Mutating an antibody Fv against a Rhizobium response regulator

The target is a response regulator transcription factor from Rhizobium, possibly a single domain of it: MQDTTIHITPREKEVLQLQCEGKTAAEMSTILSLSAHTVRTYQARIKEKAGVYKDTALVAFAFRHGWVE

The starting Fv, with VH and VL each numbered sequentially, is: VH: QVQLQESGPGLVKPSETLSLTCSVSGASISDGANIWIRQPAGKGLEWIGRFPFRLDTDYNPSLRSRVTMSVDTSKNQFSLKLTSVTAADTAVYYCARLEYIEETGRFSEYWGQGTLVTVSS VL: DIQMTQSPATLSASVGDRVSITCRASQSISKRLAWYQQKPGKAPKLLIYKASTLQSGVPSRFSGSGSGSEFTLTISSLQPDDFAIYYCQQRGISTSTFGQGTKVEIK

Backbone model:
């Protein structure tokens, strides 16, 4: 299997960073001026791109690979 | 345990490309973010960029047009290229890594000792 | 771009003094702020990250506070080893910026 560079859009980066800071979907919705549905849609896109299937796995993946701090 | 060491030419001619490599021991390059920072003599720190593993690199906007970072997983190294250098690019260049330690839930940050690169004819 | 402004630029103090350095961000950075100490000829050393979390091995006389756009590094009782240059760093989502530095020197 060959590792490829994953592209995360600016909007997806914002959602990922807030999620890794422990914000709830409601908090992210307020901060980003998005519906909770839209926040969850971005979270699903990031999980698909990272190849993980749970929010806790995405957070662990992001920390392990240096995507967030 | 984790150690970083910068390597590359200490003298680069104006208009040419500055190339540096950071060798990482004691940790896998896949387990963190790779960072370059520089500091001109007697001046402050300037962040150059951050390359998380398998994610697009983030660059300092003022350098973005001239800078490229890359990773060599097989050698456990990451590299910096800065094109079209001038005397203003003379600085000590540091590589650094930020790693998350799952066992403690904390971050560890590692720095190389720095290498001086002088841009002079 | 997020600009980081430190004050003061230079701080003269005596051993035993309580000293504080401030760092202001041009926009809110939540708690994404780190503090570094740097001595001549050496790489910077991380003291504090996430605004207030003390790095392992850093003496407890160092503390950080603040959130949003204003942050403070405090040394409760200055020691001879603490004369150095201090930098703040914002660790943003895409980019990072250092403050210009604060030199703490012996009075």
């Amino acid at each position: 299997m060959q590792d490829t560079t994953i592209h995360i859009t600016p909007r997806e980066k914002e959602v990922l960073q807030l999620q890794c800071e422990g914000k709830t979907a409601a908090e992210m919705s307020t901060i980003l001026s998005l519906s909770a549905h839209t926040v969850r849609t971005y979270q699903a896109r990031i999980k698909e791109k990272a190849g993980v299937y749970k929010d806790t796995a995405l957070v662990a993946f992001a920390f392990r690979h240096g995507w967030v701090e | 345990q984790v150690q970083l060491q910068e390597s590359g030419p200490g003298l680069v001619k104006p208009s040419e490309t500055l190339s540096l490599t950071c060798s990482v021991s004691g940790a896998s390059i896949s387990d963190g973010a790779n960072i370059w920072i520089r500091q001109p003599a007697g001046k402050g720190l300037e962040w150059i960029g951050r390359f998380p593993f398998r994610l697009d690199t983030d660059y300092n906007p003022s350098l973005r047009s001239r800078v490229t970072m890359s990773v060599d997983t097989s050698k456990n190294q990451f590299s910096l290229k800065l094109t079209s250098v001038t005397a203003a690019d003379t600085a000590v260049y540091y590589c650094a890594r930020l790693e998350y330690i799952e066992e403690t839930g904390r971050f560890s940050e590692y720095w190389g000792q720095g290498t001086l690169v002088t841009v002079s004819s | 771009d997020i600009q980081m402004t430190q004050s003061p630029a230079t701080l003269s103090a005596s051993v035993g003094d309580r000293v504080s350095i401030t760092c202001r961000a041009s926009q809110s950075i939540s708690k994404r702020l780190a503090w570094y100490q740097q001595k001549p000829g050496k790489a910077p050393k991380l003291l504090i990250y996430k605004a207030s979390t003390l790095q392992s091995g850093v003496p407890s006389r160092f503390s950080g506070s603040g959130s949003g756009s204003e942050f403070t590094l405090t040394i409760s009782s200055l020691q001879p080893d603490d004369f150095a240059i201090y930098y703040c760093q914002q660790r943003g989502i895409s980019t990072s910026t250092f403050g210009q530095g604060t030199k703490v020197e012996i009075k």

Every structure and every verdict on binding here comes from computation, with no experiment behind it.

The first variant is VH R54S/VL S94T. In CDR-H2, VH R54 forms a salt bridge with target D3 and lies against target I6, while VL S94 in CDR-L3 only grazes target K13. The pair ranks lower than the start. Serine keeps the backbone hydrogen bond to target I6 but loses the arginine's other contacts, and threonine adds little, so the shortened VH side chain is the likelier cause.

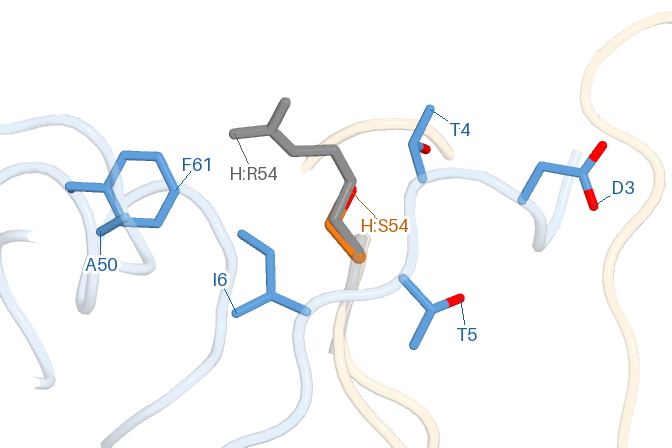
VH R54S is shown near target D3, T4 and I6, with the old side chain gray, the new one orange and target residues blue. The close-ups each come from a single predicted structure, whose polar contacts are dashed; a bond that most other predictions lack is treated as absent in the text.

VH F53R changes the neighboring residue, which rests against target H65. The ranking hardly moves, and phenylalanine stays. Arginine preserves the packing and the backbone hydrogen bonds to target H65 and W67, and adds a salt bridge to target D3. That charge pair may only just repay the cost of shedding water.

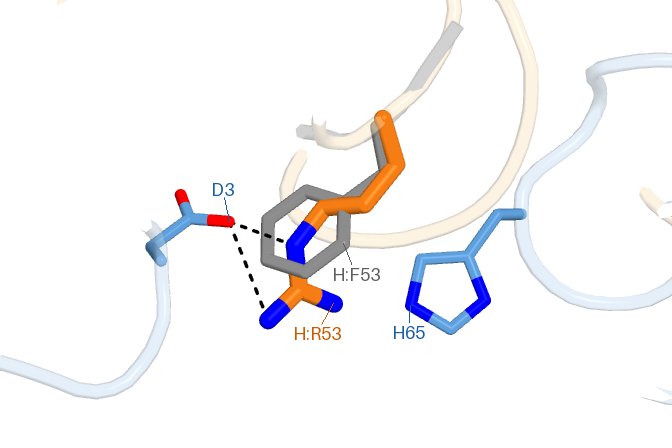
VH F53R appears beside target D3 and H65.

Further along CDR-H2 comes VH L55M/D56T. The leucine touches target I8 and W67, and the aspartate lies against target H7 and hydrogen-bonds to it. The predicted effect is neutral, so neither mutation is kept. Methionine additionally reaches target K13, while threonine trades packing against target H7 for extra hydrogen bonds to the target backbone. Gains and losses may cancel.

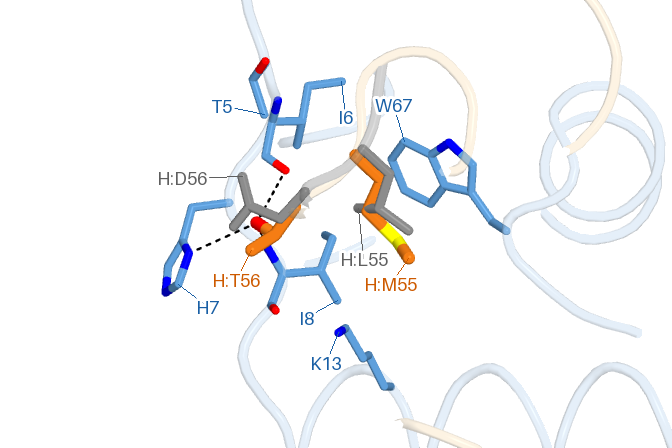
VH L55M/D56T is drawn with target I6, H7, I8, K13 and W67.

VH G32S/L98P alters a CDR-H1 glycine that bonds backbone to backbone with target R64, and a CDR-H3 leucine that contacts target E69. This variant ranks far lower than the start and cannot be placed reliably on the target. Removing a glycine and introducing a proline both restrict the backbone, so either could distort its loop.

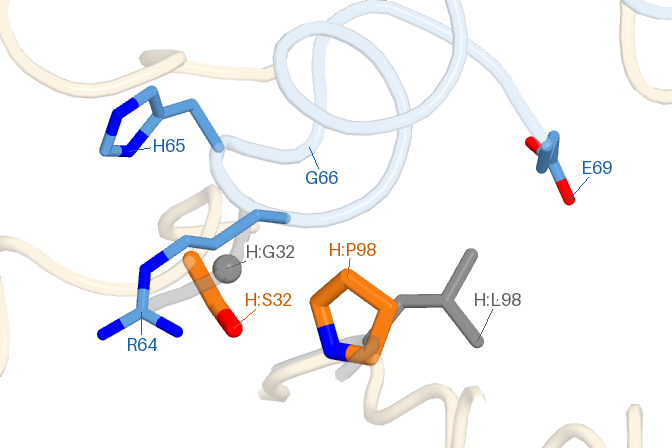
VH G32S/L98P is laid onto the earlier design's pose, near target R64, H65, G66 and E69.

In VH R54E/E102F, the arginine paired with target D3 changes along with a CDR-H3 glutamate that brushes target R64. The predicted effect is strongly negative, and no dependable binding geometry emerges. A glutamate facing target D3 would plausibly be repelled, although the new phenylalanine may share the blame.

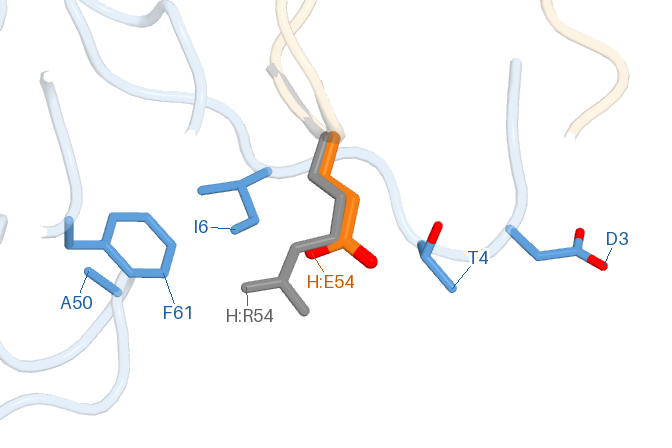
VH R54E is seen with target D3, T4 and I6.

VH F107Y/VL R91Y changes two neighbors of E69, the target's C-terminal residue. VH F107 in CDR-H3 leans on it and on target F63, while VL R91 in CDR-L3 forms a salt bridge with it. The variant is predicted to bind much more weakly than the start. Its placement is uncertain, but removing a positive charge beside this acidic end could be costly.

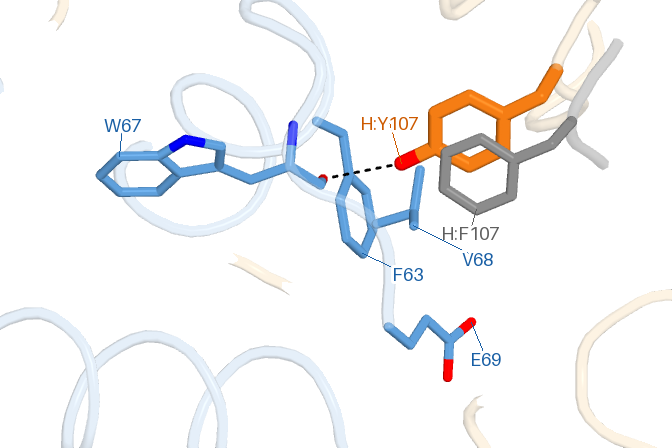
VH F107Y is shown among target F63, W67, V68 and E69.

Next is VH E102D/VL I93Y. The glutamate has only glancing contact with target R64, whereas the CDR-L3 isoleucine sits against a target helix at K13, E14 and Q17. The modelled interaction gets weaker, leaving the start as the best design so far. Tyrosine may be too bulky for that helical surface, though there is no trustworthy pose to check this against.

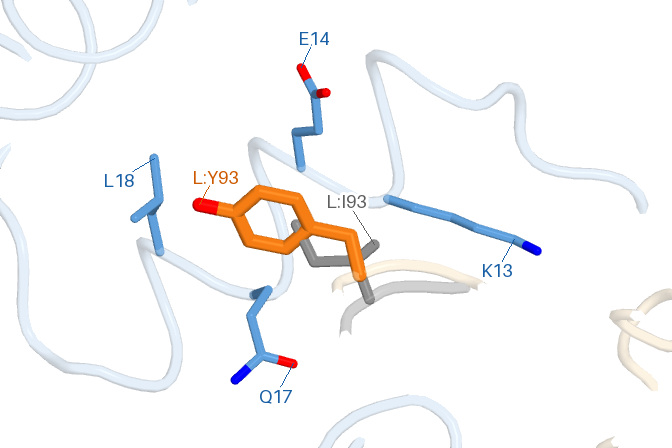
VL I93Y faces target K13, E14, Q17 and L18.

VH D31S/VL S30L mutates the first CDR of each chain. The aspartate makes a salt bridge with target R64, and the serine just reaches target E21. The predicted effect is positive, and this becomes the best design so far. VH S31 gives up the salt bridge, VH E102 now settles against target R64, and VL L30 lightly touches target L18 and E21. Either the rearrangement around that arginine or the added hydrophobic surface could be responsible.

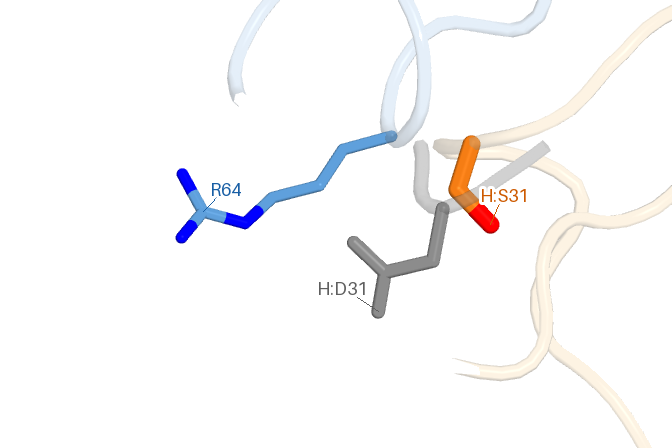
VH D31S is pictured next to target R64.

On that background, VH F107Y is tried alone, adding a hydroxyl to the ring that contacts target F63 and E69. It ranks about level and is not adopted. Tyrosine retains both contacts and hydrogen-bonds to the backbone of target E69, while contacts elsewhere come and go. This tolerance suggests that VL R91Y was the main problem in the earlier pairing.

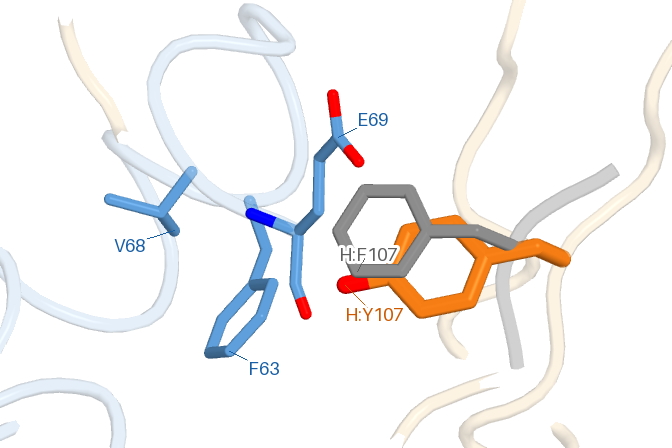
VH F107Y is drawn beside target F63, V68 and E69.

VH Y100F/E102L removes two polar groups from CDR-H3. The tyrosine rests on target F63, and the glutamate now has a salt bridge with target R64. Predicted binding is essentially unchanged, and the pair is set aside. Phenylalanine still meets target F63, while leucine makes no lasting contact. The hydroxyl and the charge seem dispensable, although a salt bridge gained between VH R50 and target E69 may compensate.

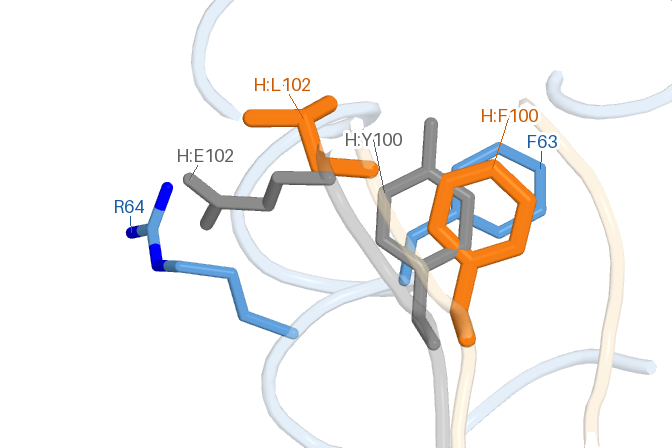
VH Y100F/E102L appears with target F63 and R64.

VH R54N/VL K50Y follows. In the best design so far, the arginine hydrogen-bonds to the backbone of target T4 and touches target H65, while the CDR-L2 lysine skims target E69. The variant ranks lower. Asparagine exchanges those two contacts for a hydrogen bond to target W67, and tyrosine lies against target E21. Losing arginine's reach is again a plausible cause, though the two mutations cannot be separated.

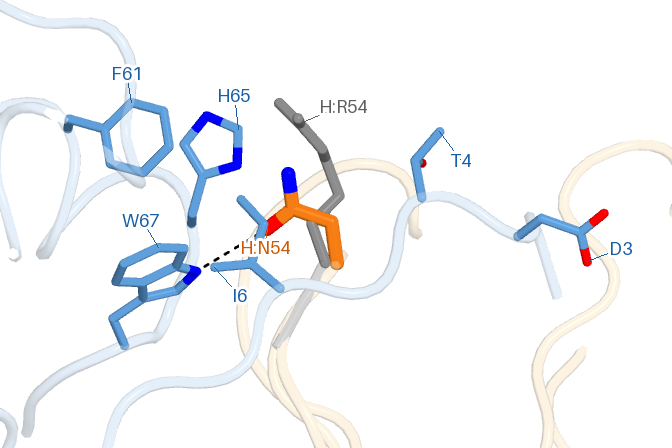
VH R54N is shown with target D3, T4, I6, H65 and W67.

VH E99D/S108F changes two CDR-H3 residues that have no persistent contact with the target. The modelled interaction gets stronger, and both mutations are carried forward. Neither new residue engages the target steadily, so the contacts do not explain the gain. An effect on loop shape or support is one possibility.

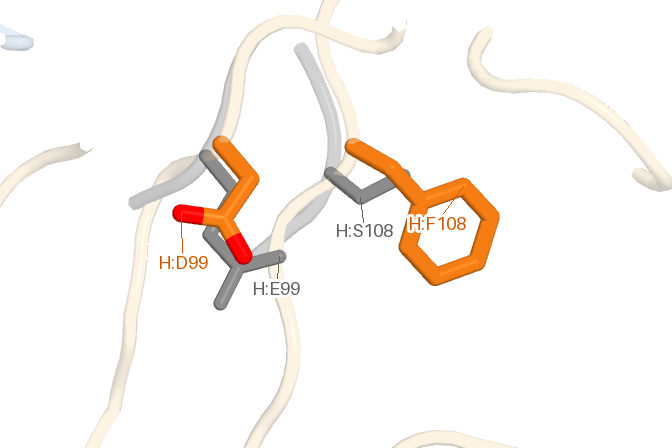
VH E99D/S108F is shown with no target residue close enough to draw.

VH R50W replaces a CDR-H2 arginine that hydrogen-bonds to the backbone of target G66 and, in several earlier models, pairs with target E69. It is predicted to bind far more weakly than the best design so far, and yields no reliable pose. Since the mutation stands alone, the attribution is clear. The rigid, uncharged indole probably fits poorly where a flexible, positive hydrogen-bond donor met the target's tail.

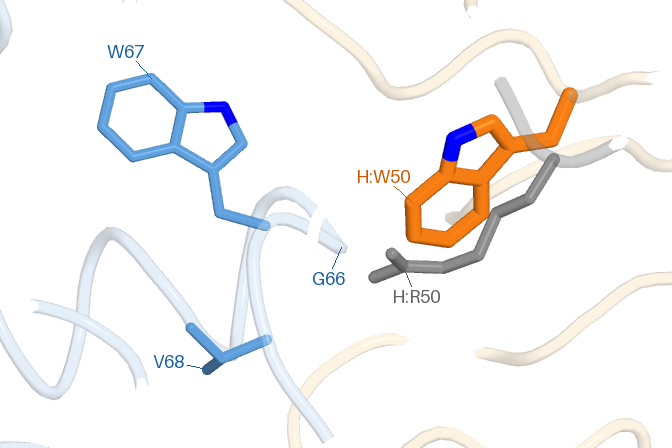
VH R50W is seen near target G66, W67 and V68.

VL S94L puts a larger, hydrophobic side chain in place of a CDR-L3 serine that currently holds no stable contact. The variant ranks higher and becomes the best design so far. Leucine nestles against target P10, K13 and E14, although VH G32 and A33 lose their contacts with target R64 and G66. It probably covers the proline ring and the aliphatic stems of the two charged residues, a surface that serine and threonine are too short to reach well.

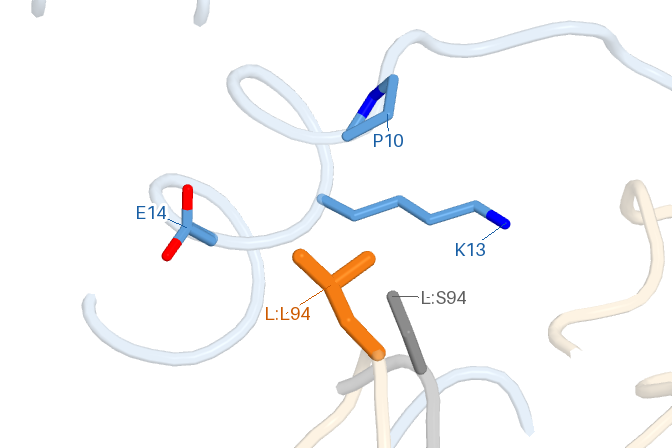
VL S94L is drawn against target P10, K13 and E14.

VH F107Y/VL R91L revisits the phenylalanine, now touching target F63, G66 and E69, and the arginine salt-bridged to target E69. The modelled interaction gets much weaker, and the complex has no well-defined arrangement. Because the tyrosine was tolerated alone, suspicion falls on the leucine, which cannot supply arginine's charge or hydrogen bonds.

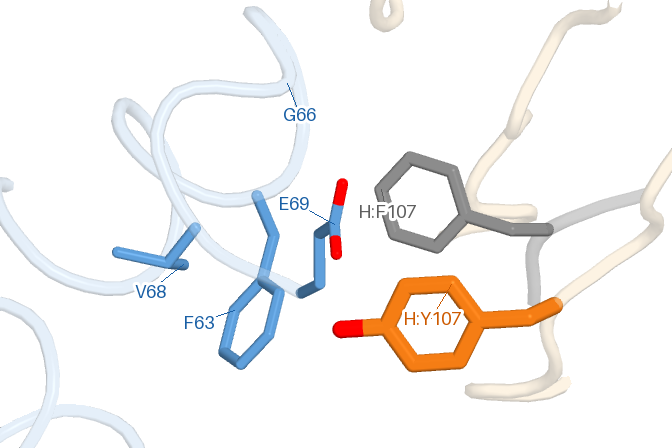
VH F107Y is pictured with target F63, G66, V68 and E69.

VH R54I/VL R91K replaces two arginines, the first contacting target D3, T4, I6 and H65, and the second pairing with target E69. It ranks far lower than the best design so far. Isoleucine contacts only target I6, while lysine keeps the salt bridge. The lost VH contacts may explain the drop, but lysine could also be an imperfect substitute for arginine's broad, flat charged group.

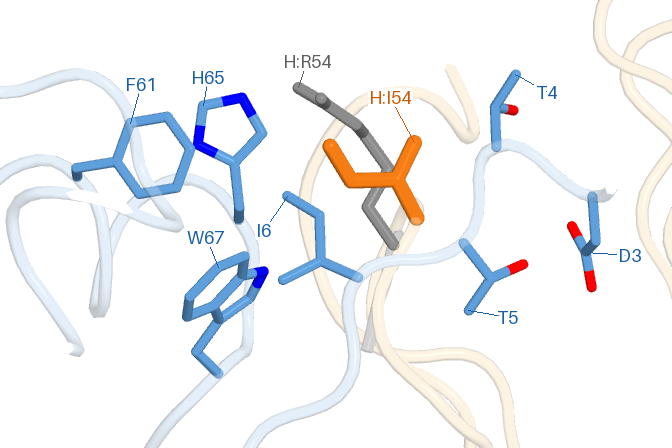
VH R54I is shown near target D3, T4, I6 and H65.

The best design overall combines VH D31S/E99D/S108F with VL S30L/S94L. It ranks far higher than the start, and its interface is confidently predicted. Its sequence is: VH: QVQLQESGPGLVKPSETLSLTCSVSGASISSGANIWIRQPAGKGLEWIGRFPFRLDTDYNPSLRSRVTMSVDTSKNQFSLKLTSVTAADTAVYYCARLDYIEETGRFFEYWGQGTLVTVSS VL: DIQMTQSPATLSASVGDRVSITCRASQSILKRLAWYQQKPGKAPKLLIYKASTLQSGVPSRFSGSGSGSEFTLTISSLQPDDFAIYYCQQRGILTSTFGQGTKVEIK

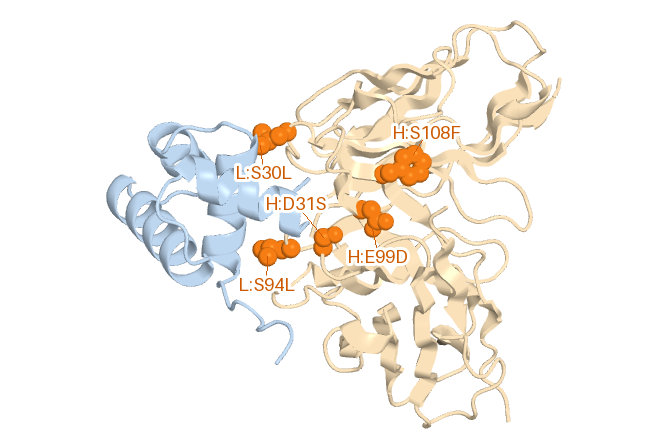
The whole final complex is shown with the target pale blue, the binder pale orange and side chains that differ from the start as orange spheres.

Against this target, the predictions favor a binder whose CDR-H2 spans the N-terminal loop and the region around target H65 and W67, using backbone hydrogen bonds and packing from VH F53, R54 and L55. They favor arginine at VH 50, VH 54 and VL 91, probably because it can reach acidic groups and backbone oxygens near the target's two ends. Every variant replacing one of these ranks lower, although only VH 50 is tested alone. Complementary charges also persist in the final model, with VH D58 facing target K13 and VL R32 facing target E21, though neither is varied.

For packing, the favored design has aromatic rings at VH 100 and 107 against target F63, where phenylalanine and tyrosine both appear acceptable, and aliphatic side chains at VL 93 and 94 along the target helix from P10 to Q17. Leucine at VL 94 is the one gain traceable to a single mutation, while VH S31 with VL L30, and VH D99 with F108, are supported as pairs. The predictions argue against tryptophan at VH 50 and, less certainly, against tyrosine at VL 93 or backbone restrictions at VH 32 and 98. An extra salt bridge or hydrogen bond does not by itself make predicted binding tighter.